# Sequence variants of a minibinder against the molybdopterin synthase catalytic subunit

The starting design is a 71-residue minibinder that lays its sixth strand alongside a strand of its target, the molybdopterin synthase catalytic subunit.

Target sequence: MITEQEISIDGAVRAMEKRGIGAIVTFVGVVRAEAGLKGMAVELEDNAQAELEQLKRDAFDKFDIEAVEVIHRHGLLEVGDIIVAILVGAKHRTAAFRACEHLIDLLRINEAIRLKELK

Starting design: SSVVRYYDDGDNVTVYEEDGYYYAEVRVGNDVIRLRLRVDVDDDDVVQVGVYPYDDGSFIILIFLNPDDDE

Folding the sequences together gives this model.
Amino acid sequence: MITEQEISIDGAVRAMEKRGIGAIVTFVGVVRAEAGLKGMAVELEDNAQAELEQLKRDAFDKFDIEAVEVIHRHGLLEVGDIIVAILVGAKHRTAAFRACEHLIDLLRINEAIRLKELK
Amino acid sequence: SSVVRYYDDGDNVTVYEEDGYYYAEVRVGNDVIRLRLRVDVDDDDVVQVGVYPYDDGSFIILIFLNPDDDE
């Protein structure tokens, strides 16, 4: 899901809690506080939503997981804002963690959602 | 390479009971995230919460629902 709205981590975790999930792994990415950094511009290509759905489908194909949610903000963000949340629910924590790590790595190299530092 | 780091110190998580539900407050730097756990006071479910911060301010929240069933 791609949104301009602030990300509710509690809301996303509660939406994923269901029978059969023994572990939820949540990555929270934030705009880093650094000297000279004012914020972050997040820009989307036309295929951004389709790329997110493909990343989620790829995770289901590769890992023994029950649920995946990727929530990514776009637009202008300030230092300290949550940019992205990646949630993976699985029966066991090992699969949830490995799928979450996989999704973190793939999002960092994607070209459909671009992050530009504002200085 | 993986940027995920484990921080096994539970000092960043406070669990408390309010109105018949358990809550976890997760503190990472200046951020506070309040999670409502699906465990109530009459349930025998066990929930454990861990937080693993990265140097860049990003972090992982791990929630175990019935950790005795985990590998």

Binder residues Phe59, Ile61, Ile63 and Leu65 form backbone hydrogen bonds with target Val28, Thr26, Ile24 and Gly22, respectively. The binder's fourth strand rests against the target helix carrying Ile9 and Asp10, while its acidic tail reaches target His92 and Arg93. All structures and binding changes here are computed predictions, not experimental observations.

## 1. What do D56L+L65A do in the loops?

Prediction: The pair is neutral, so the start remains the running best. Leu56 lies against target Arg32, as the aspartate does. Ala65 keeps the backbone hydrogen bond to target Gly22 but gives up leucine's packing there. New contacts elsewhere, including a salt bridge from binder Asp55 to target Arg108, may compensate.

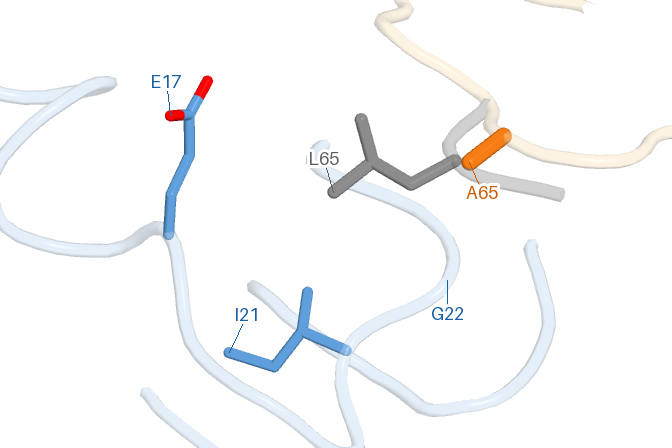
L65A beside target Glu17, Ile21 and Gly22, with the old side chain gray, the new one orange and target residues blue. Here and below, any dashes link polar atoms that lie close in one sampled model; the discussion ignores those that don't recur across predictions.

## 2. How do the tyrosines of R34Y+I60Y fare?

Prediction: Binding is expected to stay about the same, and neither is kept. Binder Ile60 sits against target Phe27, while Tyr60 also reaches target Val25, Phe97, Cys100 and Ile104. Binder position 34 only grazes target Asp10 either way. Covering more of the hydrophobic patch brings this candidate no net advantage.

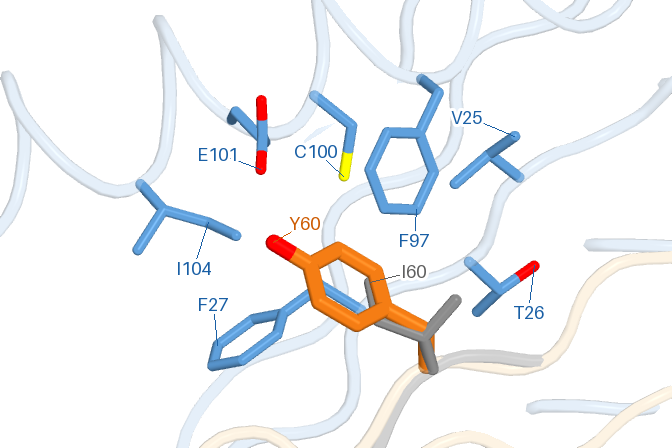
I60Y with target Val25, Phe27, Phe97, Cys100 and Ile104.

## 3. Does moving a branch with L62I matter?

Prediction: The mutation is neutral and is left behind. Binder Leu62 skims target Ile24 and Val25, whereas isoleucine settles against Val25. Its beta-branched shape generally suits strands, but the closer fit makes little difference here.

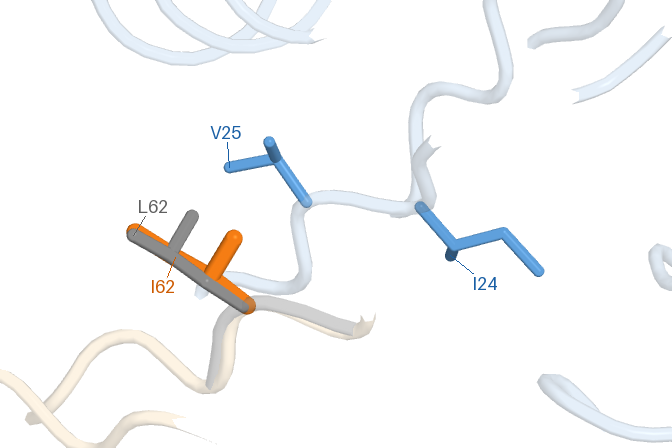
L62I next to target Ile24 and Val25.

## 4. What follows from V3A+I60E?

Prediction: Computed affinity holds steady, and the start stays in place. Binder position 3 has no lasting target contact before or after. Glu60 still leans on target Phe27, perhaps using its methylene groups in place of isoleucine's hydrocarbon.

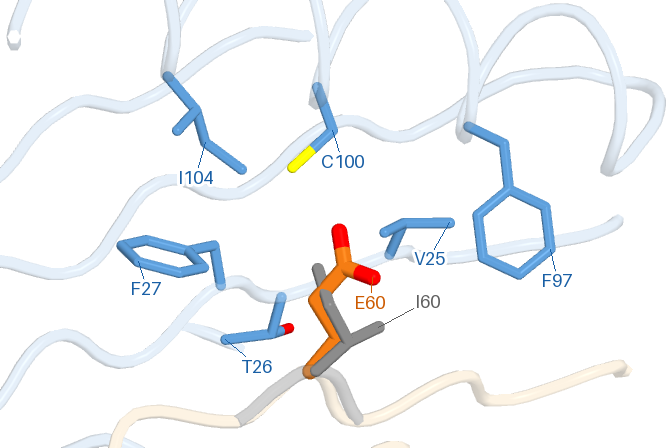
I60E with target Val25, Phe27, Phe97 and Ile104.

## 5. Where does V3E+R38T land?

Prediction: This candidate is roughly level with the running best and is not adopted. Binder Thr38 preserves arginine's packing against target Glu17 and adds a hydrogen bond to it. Binder Glu3 makes no steady contact, and binder Asp70 stops packing against target His92.

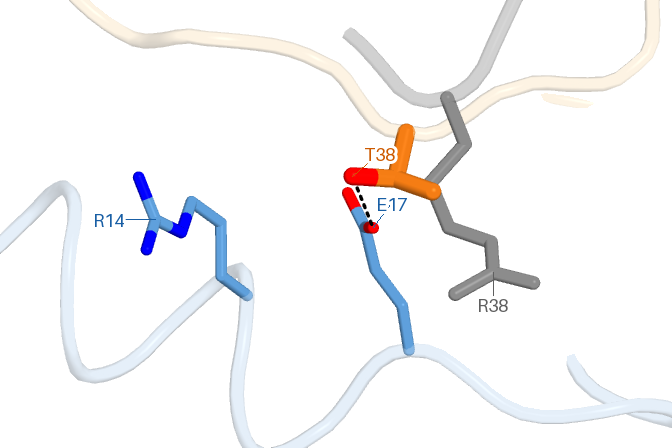
R38T near target Arg14 and Glu17.

## 6. What happens with V3Y+I61Y?

Prediction: Modelled binding is weaker, so both mutations are dropped. Binder Ile61 pairs with target Thr26 in the middle of the joined strands, but the candidate has no reliable placement on the target. Since binder Val3 makes no steady contact, the bulky ring at 61 is the likelier cause.

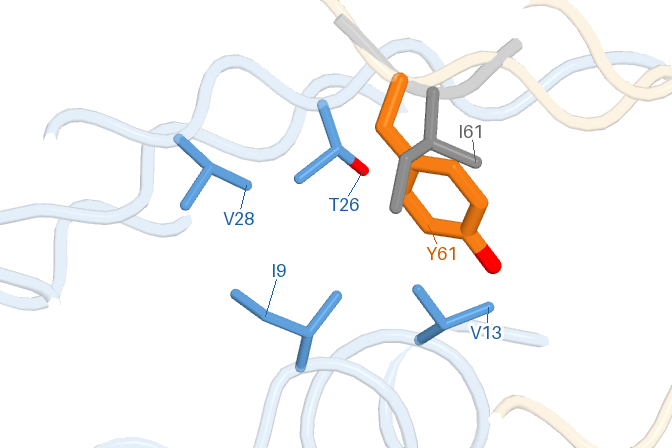
I61Y with target Ile9, Val13, Thr26 and Val28.

## 7. What does E71N do at the end of the tail?

Prediction: Computed affinity rises sharply, making this the running best. Binder Glu71 brushes target His92 and Arg93, and the uncharged asparagine brushes only His92. Elsewhere, binder Arg38 gains hydrogen bonds to the backbone of target Lys18 and Ile21, while binder Asp70 loses its packing and hydrogen bond with target Arg93. These shifts do not readily explain so large a gain.

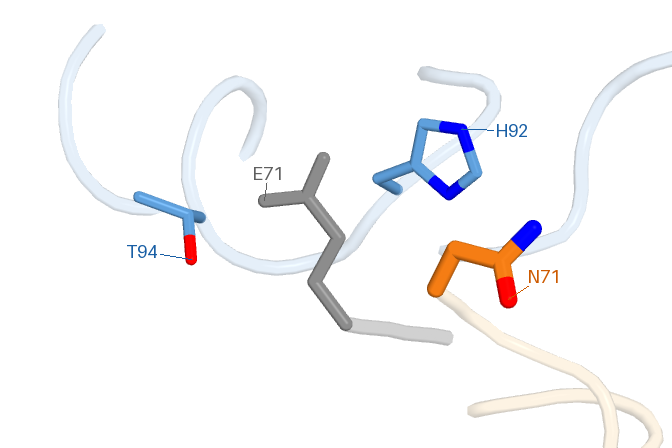
E71N beside target His92 and Thr94.

## 8. How does replacing aspartates with D55L+D70G play out?

Prediction: The pair is predicted to be strongly deleterious and is discarded. Binder position 55 goes from no steady contact to a glancing one with target Arg108. Binder Gly70 trades aspartate's light touch on target His92 for a backbone hydrogen bond. The contacts show no obvious damage, though losing negative charge near target arginines or loosening the tail could be responsible.

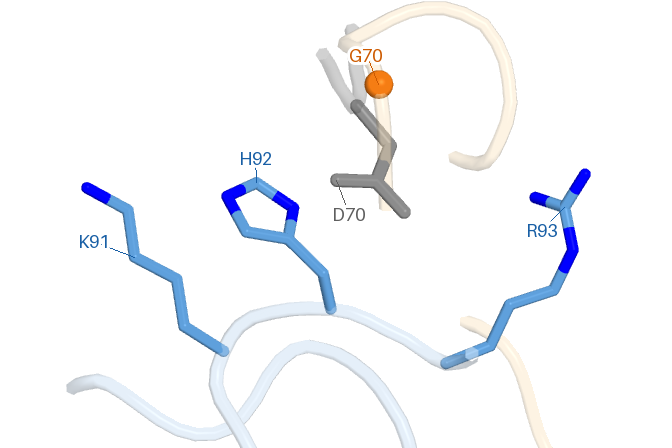
D70G with target Lys91, His92 and Arg93.

## 9. What comes of exchanging basic residues with R38K?

Prediction: Modelled binding is much weaker, so arginine stays. Binder Lys38 still rests on target Glu17 and makes a backbone hydrogen bond to it, but arginine's bonds to the backbone of target Lys18 and Ile21 disappear. That loss may contribute, and matching the charge is evidently not enough.

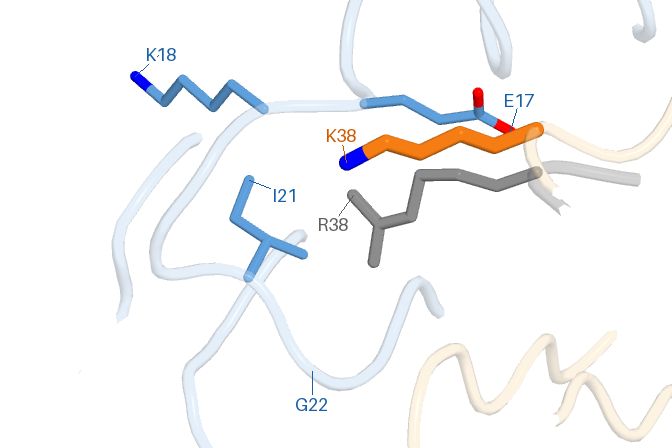
R38K with target Glu17, Lys18, Ile21 and Gly22.

## 10. How does the interface respond to D31R+F64D?

Prediction: The computed effect is positive, and both mutations join E71N in the running best. Binder Asp31 hardly meets target Val30 and Gly80, whereas Arg31 hydrogen-bonds to the Gly80 backbone. Binder Asp64 replaces phenylalanine's packing against target Ala23 and Arg93 with a salt bridge to that arginine. Binder Gln48 and Leu62 also engage target Arg93, and binder Tyr52 meets target Phe97. Better polar pairing is a plausible reason, but neither mutation can be credited alone.

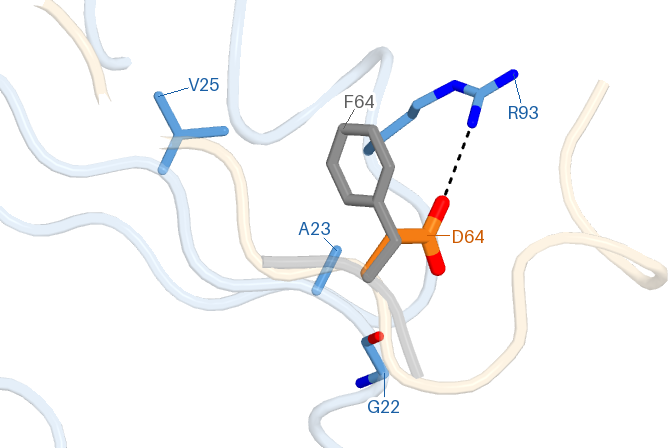
F64D among target Gly22, Ala23, Val25 and Arg93.

## 11. What does I61H do in the pairing strand?

Prediction: Expected affinity falls steeply, and the running best is unchanged. The candidate cannot be placed with confidence, so the fate of the backbone bond to target Thr26 is unknown. A polar ring may suit this strand position poorly compared with isoleucine.

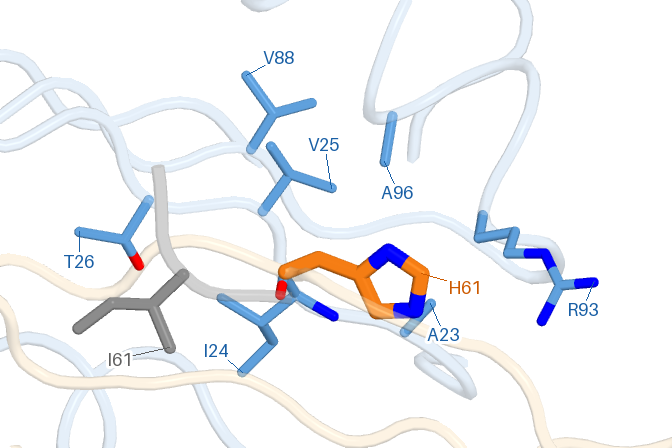
I61H laid onto the earlier design's pose, with target Ile24, Val25 and Thr26.

## 12. How does L35Y+I63L compare?

Prediction: The modelled effect is negative, so neither mutation carries forward. Binder Tyr35 retains leucine's contacts with target Ile9 and Asp10 and adds target Val13. Binder Leu63 stays paired with target Ile24 but loses isoleucine's contact with that same valine. The backbone bond from binder Arg36 to target Asp10 also goes, suggesting a disturbed fit against the helix.

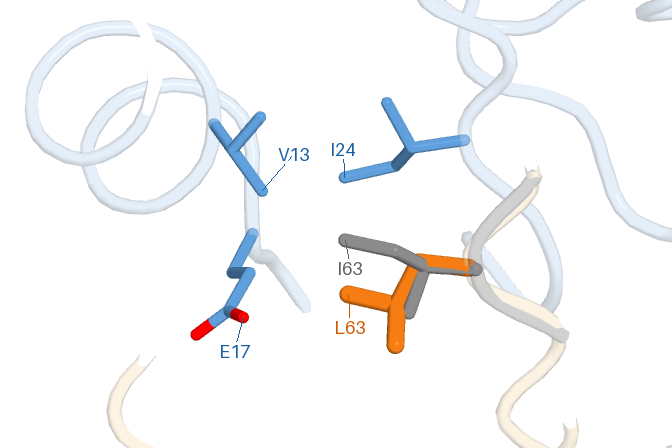
I63L with target Val13, Glu17 and Ile24.

## 13. What is the effect of R31W+I61T?

Prediction: Computed binding is far weaker, and the candidate is set aside. In the running best, these positions hydrogen-bond to target Gly80 and Thr26, but no dependable arrangement emerges after mutation. Threonine keeps isoleucine's beta branch with less hydrophobic surface, which might matter, although the tryptophan could also be to blame.

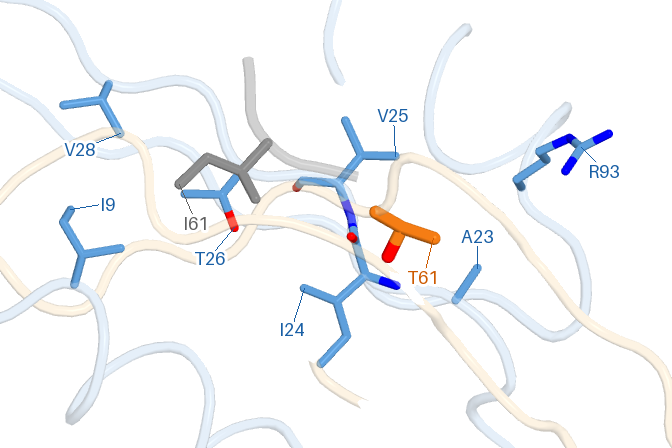
I61T overlaid on the earlier design's pose, with target Ile9, Ile24, Thr26 and Val28.

## 14. Where does L35Y+F59Y leave the design?

Prediction: The pair is expected to be deleterious and is not kept. Binder Tyr35 again adds contact with target Val13, and binder Arg36 again loses its bond to target Asp10. Binder Tyr59 keeps the backbone pairing with target Val28 but loses phenylalanine's packing, while binder Ser58 loses its bond to target Val30. The repeat casts suspicion on L35Y without isolating it.

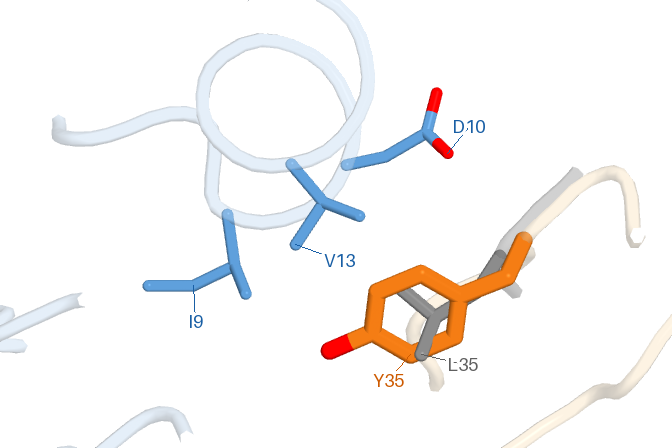
L35Y beside target Ile9, Asp10 and Val13.

## 15. What happens when R31Q+R38P replaces two arginines?

Prediction: Modelled binding is stronger, and this candidate becomes the running best. Binder Gln31 keeps the hydrogen bond to target Gly80 and adds packing against target Val30. Binder Pro38 stays against target Glu17, giving up arginine's salt bridge there and its hydrogen bond to target Lys18. Binder Ile33 also reaches target Val28. A snugger glutamine or a proline-stiffened loop may outweigh the lost bonds.

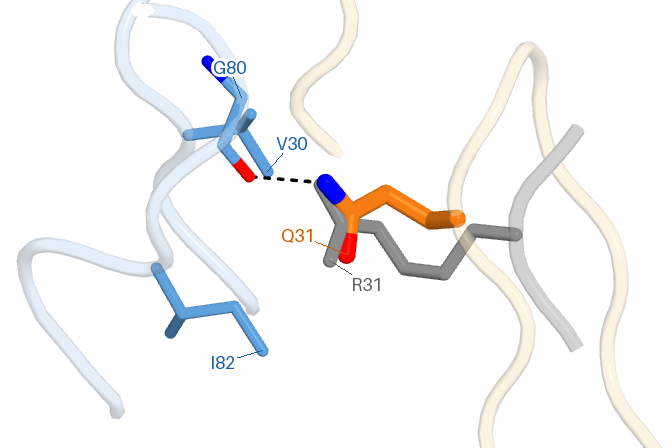
R31Q with target Val30, Gly80 and Ile82.

## 16. What does R34D+F59V change?

Prediction: Expected affinity is about the same, so the running best stands. Binder Val59 preserves both backbone pairing and packing with target Val28, suggesting that a ring is unnecessary there. Binder Asp34, like the arginine, only skirts target Asp10.

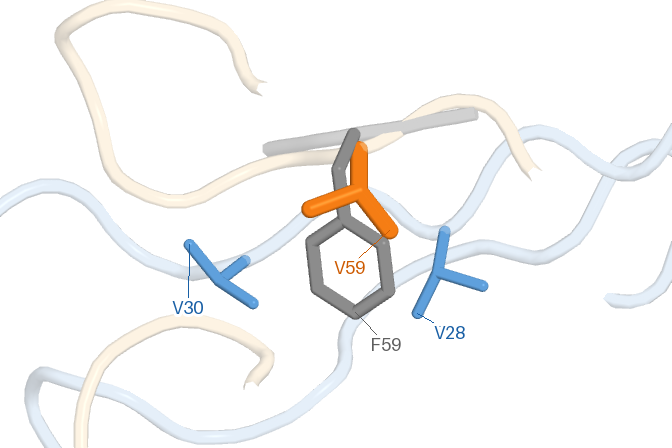
F59V next to target Val28 and Val30.

## What this target wants from a binder

The best design overall is candidate 15. It carries D31Q+R38P+F64D+E71N relative to the start and is predicted to bind much more strongly.

Final design: SSVVRYYDDGDNVTVYEEDGYYYAEVRVGNQVIRLRLPVDVDDDDVVQVGVYPYDDGSFIILIDLNPDDDN

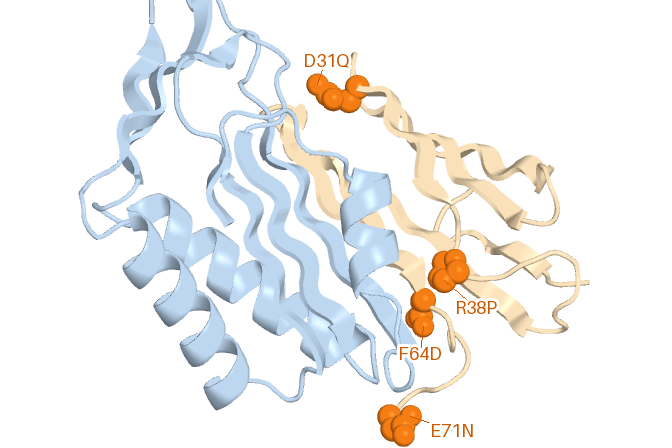
The final complex, with the target pale blue, the binder pale orange and side chains that differ from the start as orange spheres.

The predictions favor a binder strand paired with target Gly22 through Val28, using the backbones of positions 59, 61, 63 and 65. Isoleucine is the safest choice at 61, since candidates carrying tyrosine, histidine or threonine there all fare worse, though only histidine is tested alone. Binder position 59 appears to accept phenylalanine or valine, while 60 tolerates quite different side chains against target Phe27. Facing the target helix, binder Leu35 and Ile63 are worth keeping, and tyrosine at 35 is best avoided.

Around this core, the favored binder has an aspartate at 64 for target Arg93 and a hydrogen-bond donor at 31 for target Gly80, features that arrive together. Proline at 38 does well alongside Gln31, whereas lysine there is costly. In the tail, the predictions strongly prefer asparagine to glutamate at 71, for unclear reasons, and they argue against replacing binder Asp55 and Asp70 together with leucine and glycine.